# Mutating an antibody Fv against an N-acetyltransferase domain-containing protein

A phenylalanine projects from a loop of the target, an N-acetyltransferase domain-containing protein, into the seam between the heavy and light chains of the starting antibody. The neighbouring target strands are rich in charged residues.

Target sequence: MTEGSLEIKDNEFLRQFELDIEGDIAKIEYAQQERKIFLTKLVMSDALREKEMVEPFLKAVFDIIAERNTRIVPSSPEIAKFMKKHKRKYRDLLPIGINI

Starting Fv: VH: QVQLQESGPGLVKPSETLSLTCTVSGGSITSGDLFWGWIRQPPGKGLEWIGSIYNSESTKYNPSLKSRVTISVDTSKNQFSLKMNSMTAADTAVYYCARQGPVRDPSSGSRQYVPIDYWGQGTLVTVSS VL: QSALTQPPSVSGAPGQRVAISCTGSSAINLKRSPVHWYQQLPRTAPKLLIYGNNERASGVPDRFSGSQSGTSASLVITGLQPEDEADYFCQSLDLGKQAVVFGTGTKVTVL

Folding the sequences together gives this model.
Amino acid sequence: MTEGSLEIKDNEFLRQFELDIEGDIAKIEYAQQERKIFLTKLVMSDALREKEMVEPFLKAVFDIIAERNTRIVPSSPEIAKFMKKHKRKYRDLLPIGINI
Amino acid sequence: QVQLQESGPGLVKPSETLSLTCTVSGGSITSGDLFWGWIRQPPGKGLEWIGSIYNSESTKYNPSLKSRVTISVDTSKNQFSLKMNSMTAADTAVYYCARQGPVRDPSSGSRQYVPIDYWGQGTLVTVSS
Amino acid sequence: QSALTQPPSVSGAPGQRVAISCTGSSAINLKRSPVHWYQQLPRTAPKLLIYGNNERASGVPDRFSGSQSGTSASLVITGLQPEDEADYFCQSLDLGKQAVVFGTGTKVTVL
């Protein structure tokens, strides 16, 4: 499934992005500051991980944030690894002085 | 114990602006992960959420009221406030300030719920000439 | 019309069981948005009773219980007591509007 076909809901009260695949809900928790967002925790079932949904979910969320003129601080090791793997695509989303 | 206390005028003339303040004691309004909000209840009727503010800067409003409502924070006084323009008789209600606190799954640390866990006593605001 | 609908009133004798429904409109998916319940005793502020569909707030007796199934949530009071006479409101979130939504409210009368 491409990242452009995923329906991501931003739950601004729980401060997390949500992906619902047939009742199996994946989450990326965040802490929003003025011009940067800390992505702090990826919560995903083993079933969805086995379906290789980590990358599409992260891509869809990063694309949403990119439209908001907001920098990303990947506070989770797993999210940092994803951002490093796709550094060319997302390098302009890092705050000044943050290297991964 | 966190306590919330509303203050402000009990009577407002039509077309004027309502200003209410909520004083928070027993906790800091700058504590992270908390929403501070306003809810109203017309006499004999149900509850209507007006809006909430998170971390002193991020505000959400009921879409039906958004054009005339402002919620703000004064961190030096540990207070948050409601300003509502263009009051009418339909705005007569008890106004509550409230806190929405996060509940986390203790085993995973995952965020689960954001119920309204503390309510002020409420203050009646009557809109009448 | 409210996105969360409750019956206006229910009644029961002391010791009986009453149930209050909370039904989401098409805009509110209660399967994915947890429901909280508030008790409002006469002339008082609401207080949190049940959160996360079925978790009792501190100090709430176990005769109060909550559940969720389909597009509906339910608050059940067993062993009804005179002090349970109050208004009860469900609450959830409309994530499309990023808004807090309350139910229409139910008055419980103890006969």

Residues are numbered sequentially along each chain, not by an antibody scheme. The phenylalanine, target F13, is surrounded by heavy F35, W49, K60 and V114 and light L93 and V100. All structures and binding changes here are computed, and none is measured in the lab. Each step mutates the running best and is compared with it.

## Step 1: light L93V

Light L93, in CDR-L3, rests against target F13. Shortening it to valine is predicted to be harmless, with no clear gain, so the running best keeps leucine. Valine still reaches the ring, suggesting that a smaller aliphatic side chain suffices.

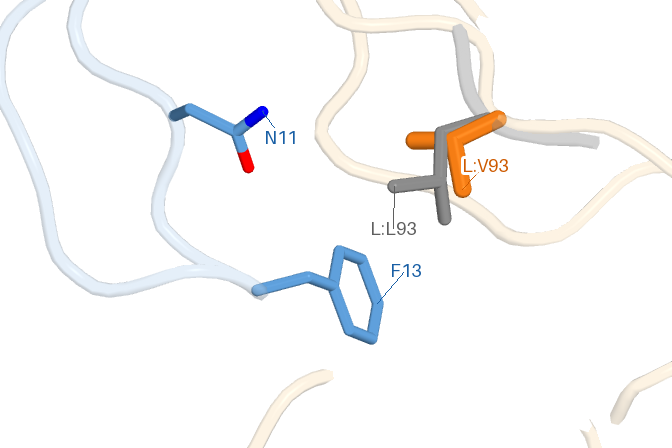
Light L93V with target N11 and F13, with the old side chain gray, the new one orange and target residues blue. These views use one predicted model apiece and draw its polar contacts as dashes; a bond that most other predictions lack is treated as absent in the text.

## Step 2: heavy F35W and G109R

Heavy F35, in CDR-H1, lies against target F13, while heavy G109, in CDR-H3, has no steady contact. The variant is a far poorer predicted binder and is dropped. It cannot be placed reliably on the target. Tryptophan may crowd F13, or arginine may distort CDR-H3.

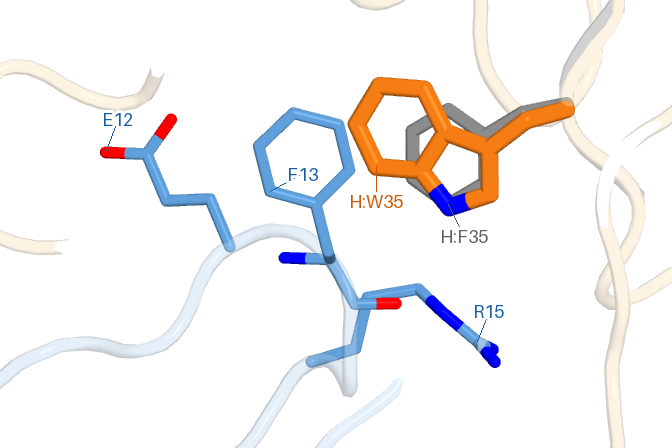
Heavy F35W, overlaid on the earlier pose, with target E12, F13 and R15.

## Step 3: heavy Y113N and light L95T

Heavy Y113, in CDR-H3, grazes target L14, and light L95, in CDR-L3, leans on target N11. Replacing both is predicted to be very harmful, and the running best stands. No dependable complex emerges. Both replacements are smaller and more polar, so lost packing at the interface or within the loops is a plausible cause.

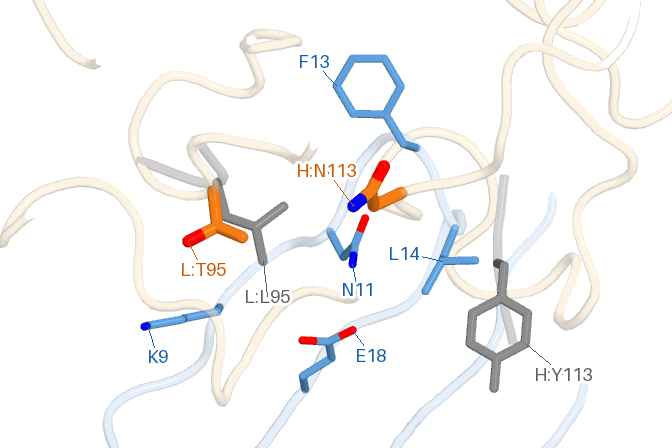
Light L95T and heavy Y113N, overlaid on the earlier pose, with target K9, N11, F13, L14 and E18.

## Step 4: heavy Q112K and light S33E

Heavy Q112, in CDR-H3, brushes target L14, while light S33, in CDR-L1, makes no lasting contact. This variant is a better predicted binder and becomes the running best. The new contacts do not explain why: heavy K112 still only brushes L14, and light E33 sits near the like charge of target E18. Neighbouring light R32 now forms salt bridges with target E18 and D20, so the benefit may be indirect.

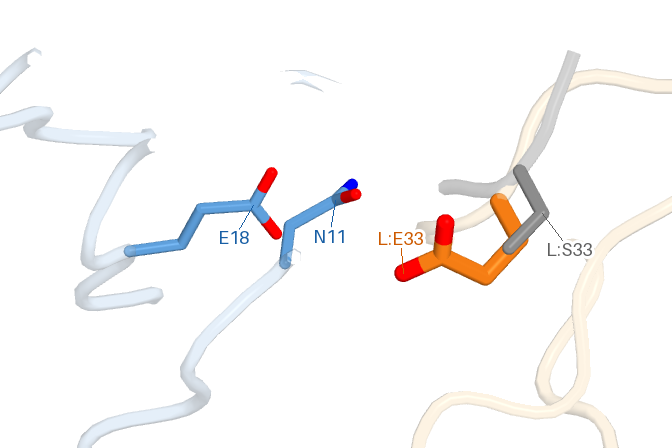
Light S33E with target N11 and E18.

## Step 5: heavy S110A and light L93F

Heavy S110, in CDR-H3, lightly touches target E29, K41 and V43, and light L93 borders target F13. The pair is predicted to be harmful and is not kept. Alanine retains the faint contacts and light F93 still meets F13, but heavy V114 loses that ring, while heavy R104 gains a salt bridge to E29. The larger light-chain residue may disturb the fit around F13.

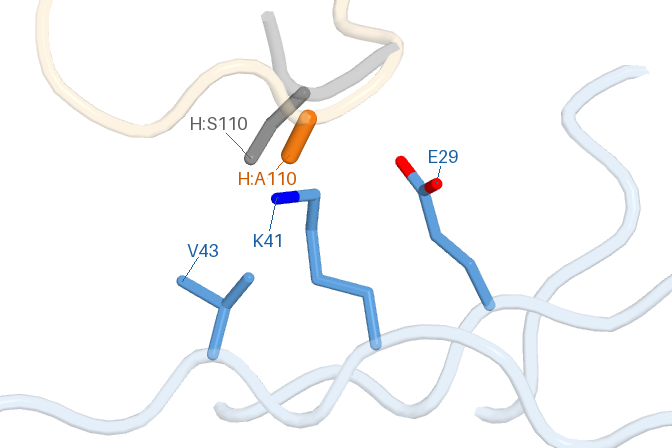
Heavy S110A with target E29, K41 and V43.

## Step 6: heavy S110R and light R32V

Heavy S110 skims target E29, K41 and V43, while light R32 pairs with target E18 and D20 and lies against K9. The result is a much poorer predicted binder and is discarded. Its position on the target is uncertain. Valine cannot form the salt bridges, and the new arginine could be repelled by K41.

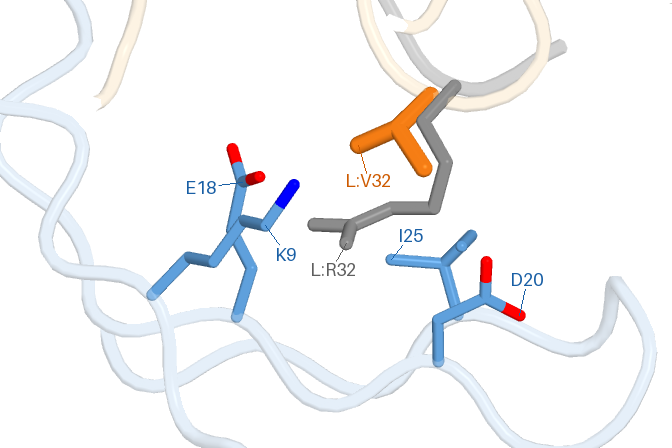
Light R32V, overlaid on the earlier pose, with target K9, E18, D20 and I25.

## Step 7: heavy D33W and V114Y

Heavy D33, in CDR-H1, forms a salt bridge with target R15, and heavy V114, in CDR-H3, abuts target F13. Placing aromatics at both positions is predicted to be severely harmful, so neither is retained. The model finds no convincing pose. Loss of the charge pair and crowding around F13 could each contribute.

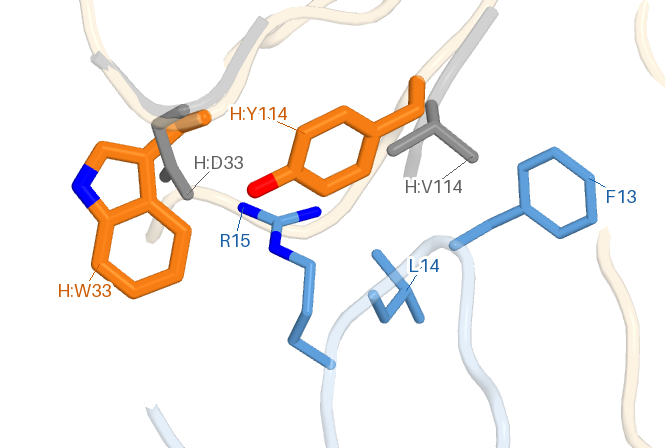
Heavy D33W and V114Y, overlaid on the earlier pose, with target F13, L14 and R15.

## Step 8: heavy G109F and R111Q

Heavy G109 just reaches target K41. Heavy R111, also in CDR-H3, hydrogen-bonds to the backbone of target L14, R15 and Y30 and lies along E29. The variant is a poorer predicted binder and is set aside. Glutamine trades that network for a hydrogen bond to target K27, phenylalanine finds no steady partner, and heavy S108 loses its backbone bond to K41. New contacts from heavy R104, S110 and K112 apparently fail to compensate.

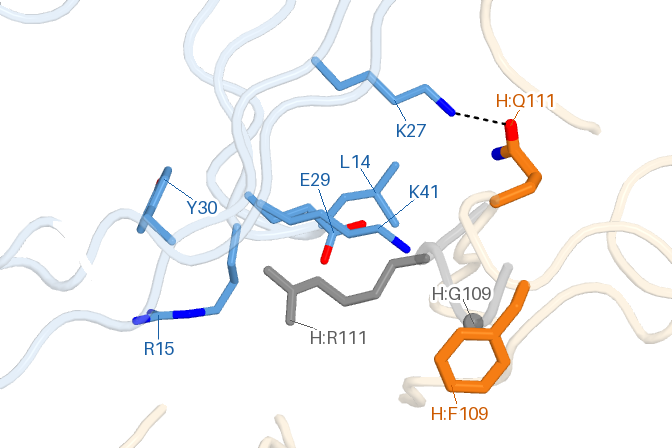
Heavy R111Q and G109F with target L14, R15, K27, E29, Y30 and K41.

## Step 9: light R32Y and L93Y

Light R32 bridges to target E18 and D20, and light L93 flanks target F13. The two tyrosines together are predicted to be harmful, leaving the running best unchanged. Light Y32 touches D20 without a salt bridge, light Y93 still meets F13, and the pose shifts. Lost charge pairing or added bulk beside F13 may be responsible.

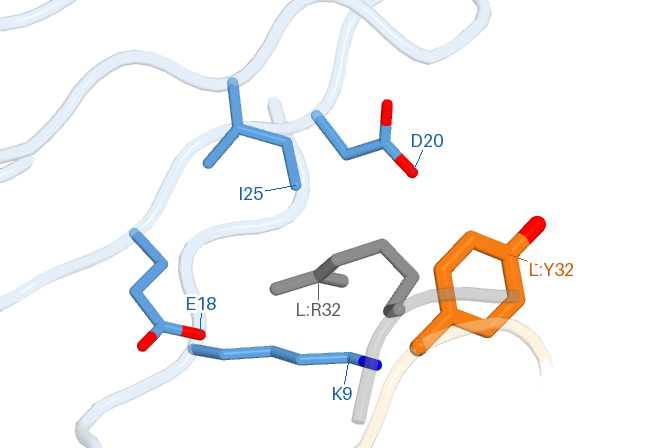
Light R32Y with target K9, E18, D20 and I25.

## Step 10: heavy P102V

Heavy P102, early in CDR-H3, has no consistent target contact. Valine here is predicted to be helpful and joins the running best. It only grazes target R15, which seems too little to explain the gain. Removing proline's backbone constraint may let the loop settle more favorably.

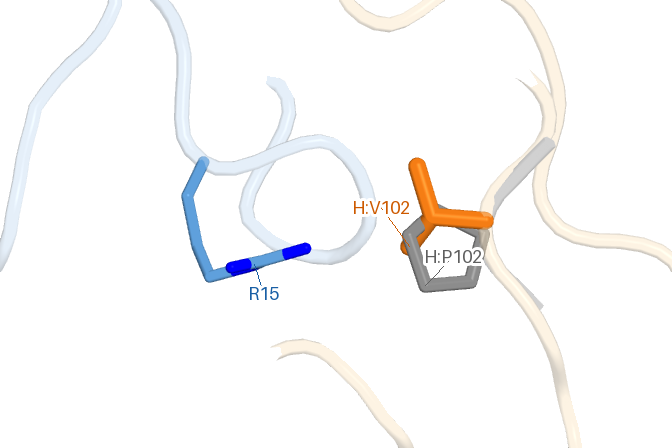
Heavy P102V with target R15.

## Step 11: heavy Y54M and light Q98F

Heavy Y54, in CDR-H2, lies against target R15 and hydrogen-bonds to it. Light Q98, in CDR-L3, bonds to the backbone of target D10 and E12. Mutating both gives a poorer predicted binder, which is not carried forward. Methionine still touches R15 and phenylalanine touches E12, but the hydrogen bonds disappear. That loss, or the loss of the ring beside R15, may outweigh new salt bridges from heavy R104 and R111 to target E29 and a contact between heavy E57 and target Q32.

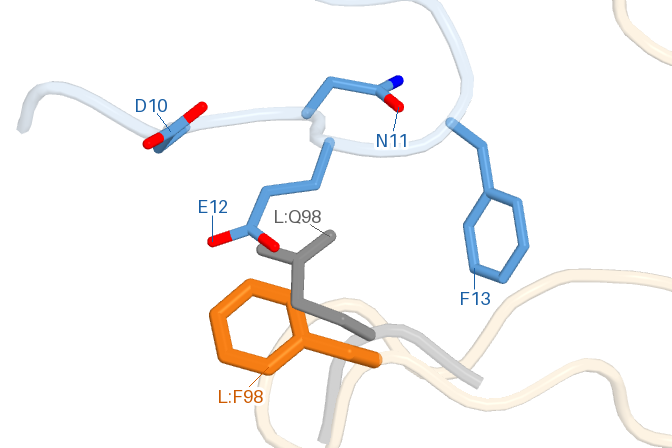
Light Q98F with target D10, N11, E12 and F13.

## Step 12: heavy K112R and light Q98N

Heavy K112 brushes target L14, and light Q98 holds the backbone of target D10 and E12. Though conservative, the mutations are predicted to be harmful as a pair and are dropped. Arginine keeps the marginal L14 contact, while asparagine bonds to E12 but gives up the backbone bonds. Glutamine's extra methylene may supply the necessary reach.

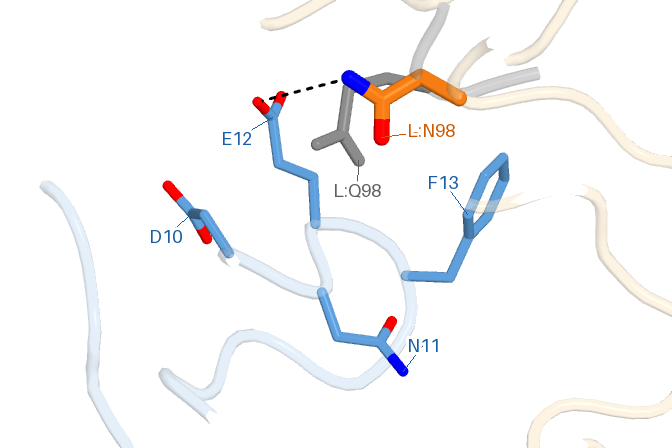
Light Q98N with target D10, N11, E12 and F13.

## Step 13: heavy Y54F and S110D

Heavy Y54 offers target R15 a ring and a hydrogen bond, while heavy S110 sits at the edge of target E29, K41 and V43. A better predicted binder results, and both mutations enter the running best. Phenylalanine stays against R15 without the bond. Aspartate forms a salt bridge with K41 and contacts V43, despite the nearby negative charge of E29. Heavy R111 gains a salt bridge to E29 and loses a backbone bond to target K27. The K41 pairing is a likely source of the gain, although neither mutation is tested alone.

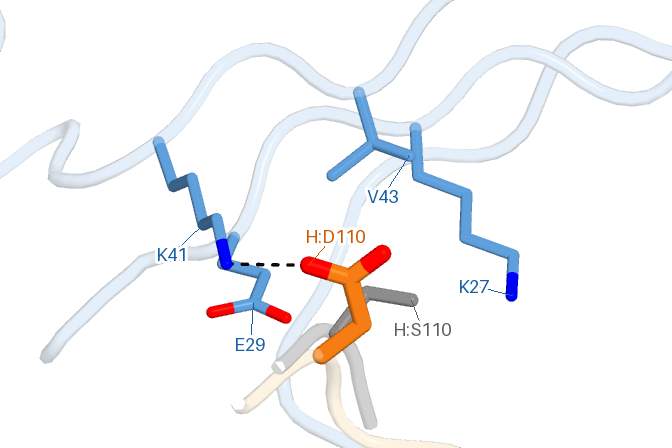
Heavy S110D with target K27, E29, K41 and V43.

## Step 14: light L93F and V100D

Light L93 and V100, both in CDR-L3, line the pocket for target F13. This combination is predicted to be strongly harmful and is rejected. No trustworthy pose is found. Burying a carboxylate beside a phenyl ring is probably costly, and light F93 may add crowding.

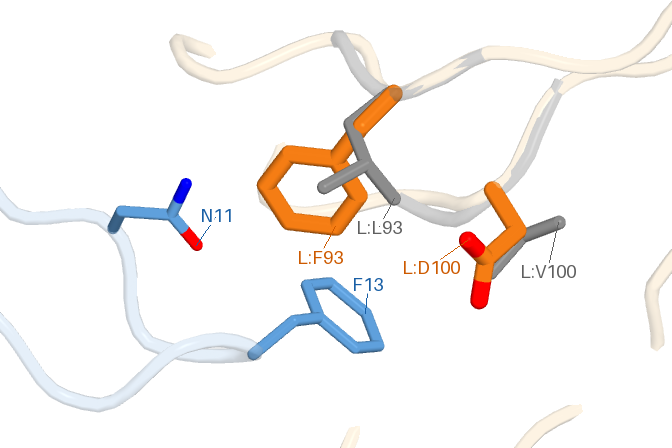
Light L93F and V100D, overlaid on the earlier pose, with target N11 and F13.

## Step 15: heavy D110R and light L95N

Heavy D110 pairs with target K41 and touches V43, and light L95 rests on target N11. The variant is a far poorer predicted binder, so the running best stands. The complex is too uncertain for contacts to be read. Charge reversal beside K41 is one likely cause, and replacing leucine with a polar residue is another, echoing steps 6 and 3 respectively.

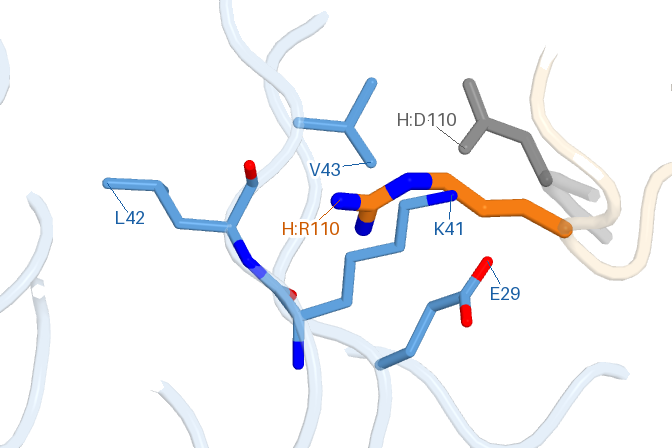
Heavy D110R, overlaid on the earlier pose, with target E29, K41, L42 and V43.

## Step 16: heavy D33T and R111F

Heavy D33 pairs with target R15, while heavy R111 pairs with target E29 and bonds to the backbone of L14, R15 and Y30. Removing both charges is predicted to be very harmful, and the variant is discarded. It has no reliable placement. Threonine cannot form a salt bridge, and a phenyl ring cannot replace arginine's hydrogen-bond donors.

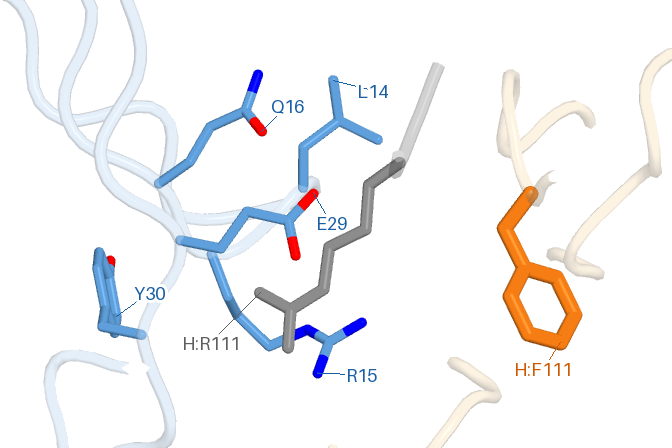
Heavy R111F, overlaid on the earlier pose, with target L14, R15, Q16, E29 and Y30.

## Step 17: heavy G109M

Heavy G109 makes only glancing contact with target E29 and K41. Methionine here yields a much poorer predicted binder and is not kept. It merely grazes K41, while heavy S108 loses its bond to K41 and heavy R111 its bond to target L14. Heavy R104 and K112 pick up contacts as the loop rearranges. Glycine probably permits a backbone shape that larger residues disfavor, consistent with steps 2 and 8.

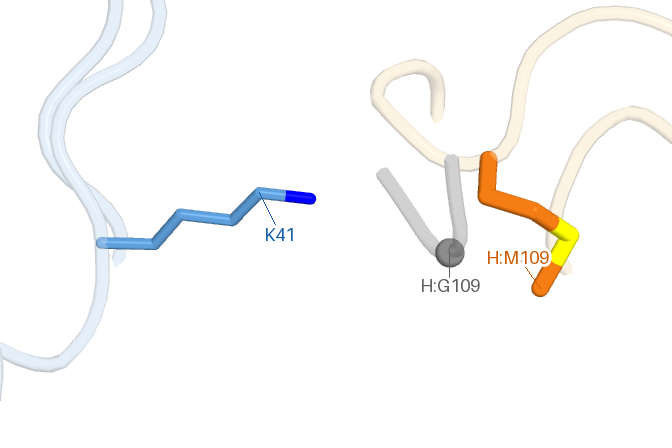
Heavy G109M with target K41.

## Step 18: heavy D33G and S108F

Heavy D33 forms its salt bridge with target R15, and heavy S108, in CDR-H3, makes a backbone hydrogen bond to target K41. The pair is predicted to be highly harmful and is dropped. Neither new residue holds a steady contact, and heavy R111 lets go of target L14, although heavy K112 bonds there and heavy R104 pairs with target E29. Losing attachments to both R15 and K41 probably unsettles the heavy chain's fit.

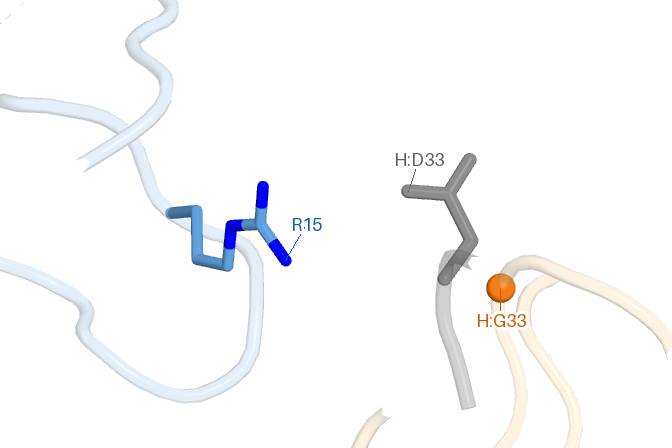
Heavy D33G with target R15.

## The final design

The overall best is the design from step 13, carrying heavy Y54F, P102V, S110D and Q112K and light S33E. It is a far better predicted binder than the start, and its interface is modelled with confidence.

Final Fv: VH: QVQLQESGPGLVKPSETLSLTCTVSGGSITSGDLFWGWIRQPPGKGLEWIGSIFNSESTKYNPSLKSRVTISVDTSKNQFSLKMNSMTAADTAVYYCARQGVVRDPSSGDRKYVPIDYWGQGTLVTVSS VL: QSALTQPPSVSGAPGQRVAISCTGSSAINLKREPVHWYQQLPRTAPKLLIYGNNERASGVPDRFSGSQSGTSASLVITGLQPEDEADYFCQSLDLGKQAVVFGTGTKVTVL

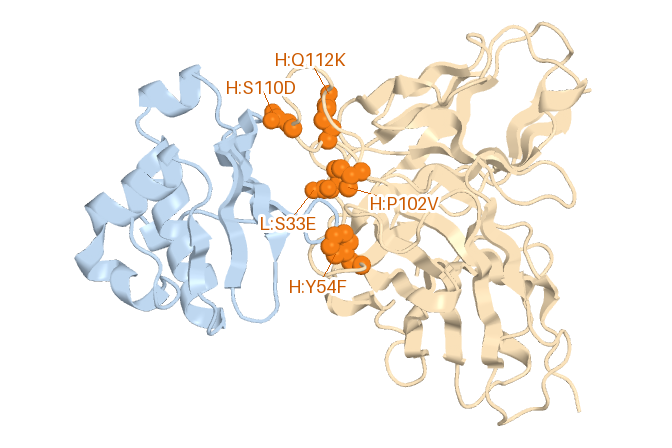
The final complex, with the target pale blue, the binder pale orange and side chains that differ from the start as orange spheres.

## What the target wants from a binder

The predictions favor a snug, largely hydrophobic pocket for target F13, built from heavy F35, W49, K60 and V114 and light L93 and V100. Light position 93 tolerates valine, but every variant adding bulk or charge to this pocket fares worse.

Around the pocket, they favor complementary charges: heavy D33 for target R15, heavy K60 for target E12, heavy D110 for target K41, heavy R111 for target E29, and light R32 for target E18 and D20. Heavy R111 and light Q98 also supply long polar side chains that reach the target backbone. Light L95 covers target N11, and a ring at heavy position 54 suits target R15 without needing a hydroxyl. Most of these preferences are inferred from paired mutations or from contacts alone.

The clearest evidence, from single mutations, concerns CDR-H3 residues that hardly touch the target: the predictions favor valine over proline at heavy position 102 and keeping glycine at heavy position 109. They argue against a large side chain in place of that glycine, arginine facing target K41, crowding around target F13, and giving up the salt bridge to target R15.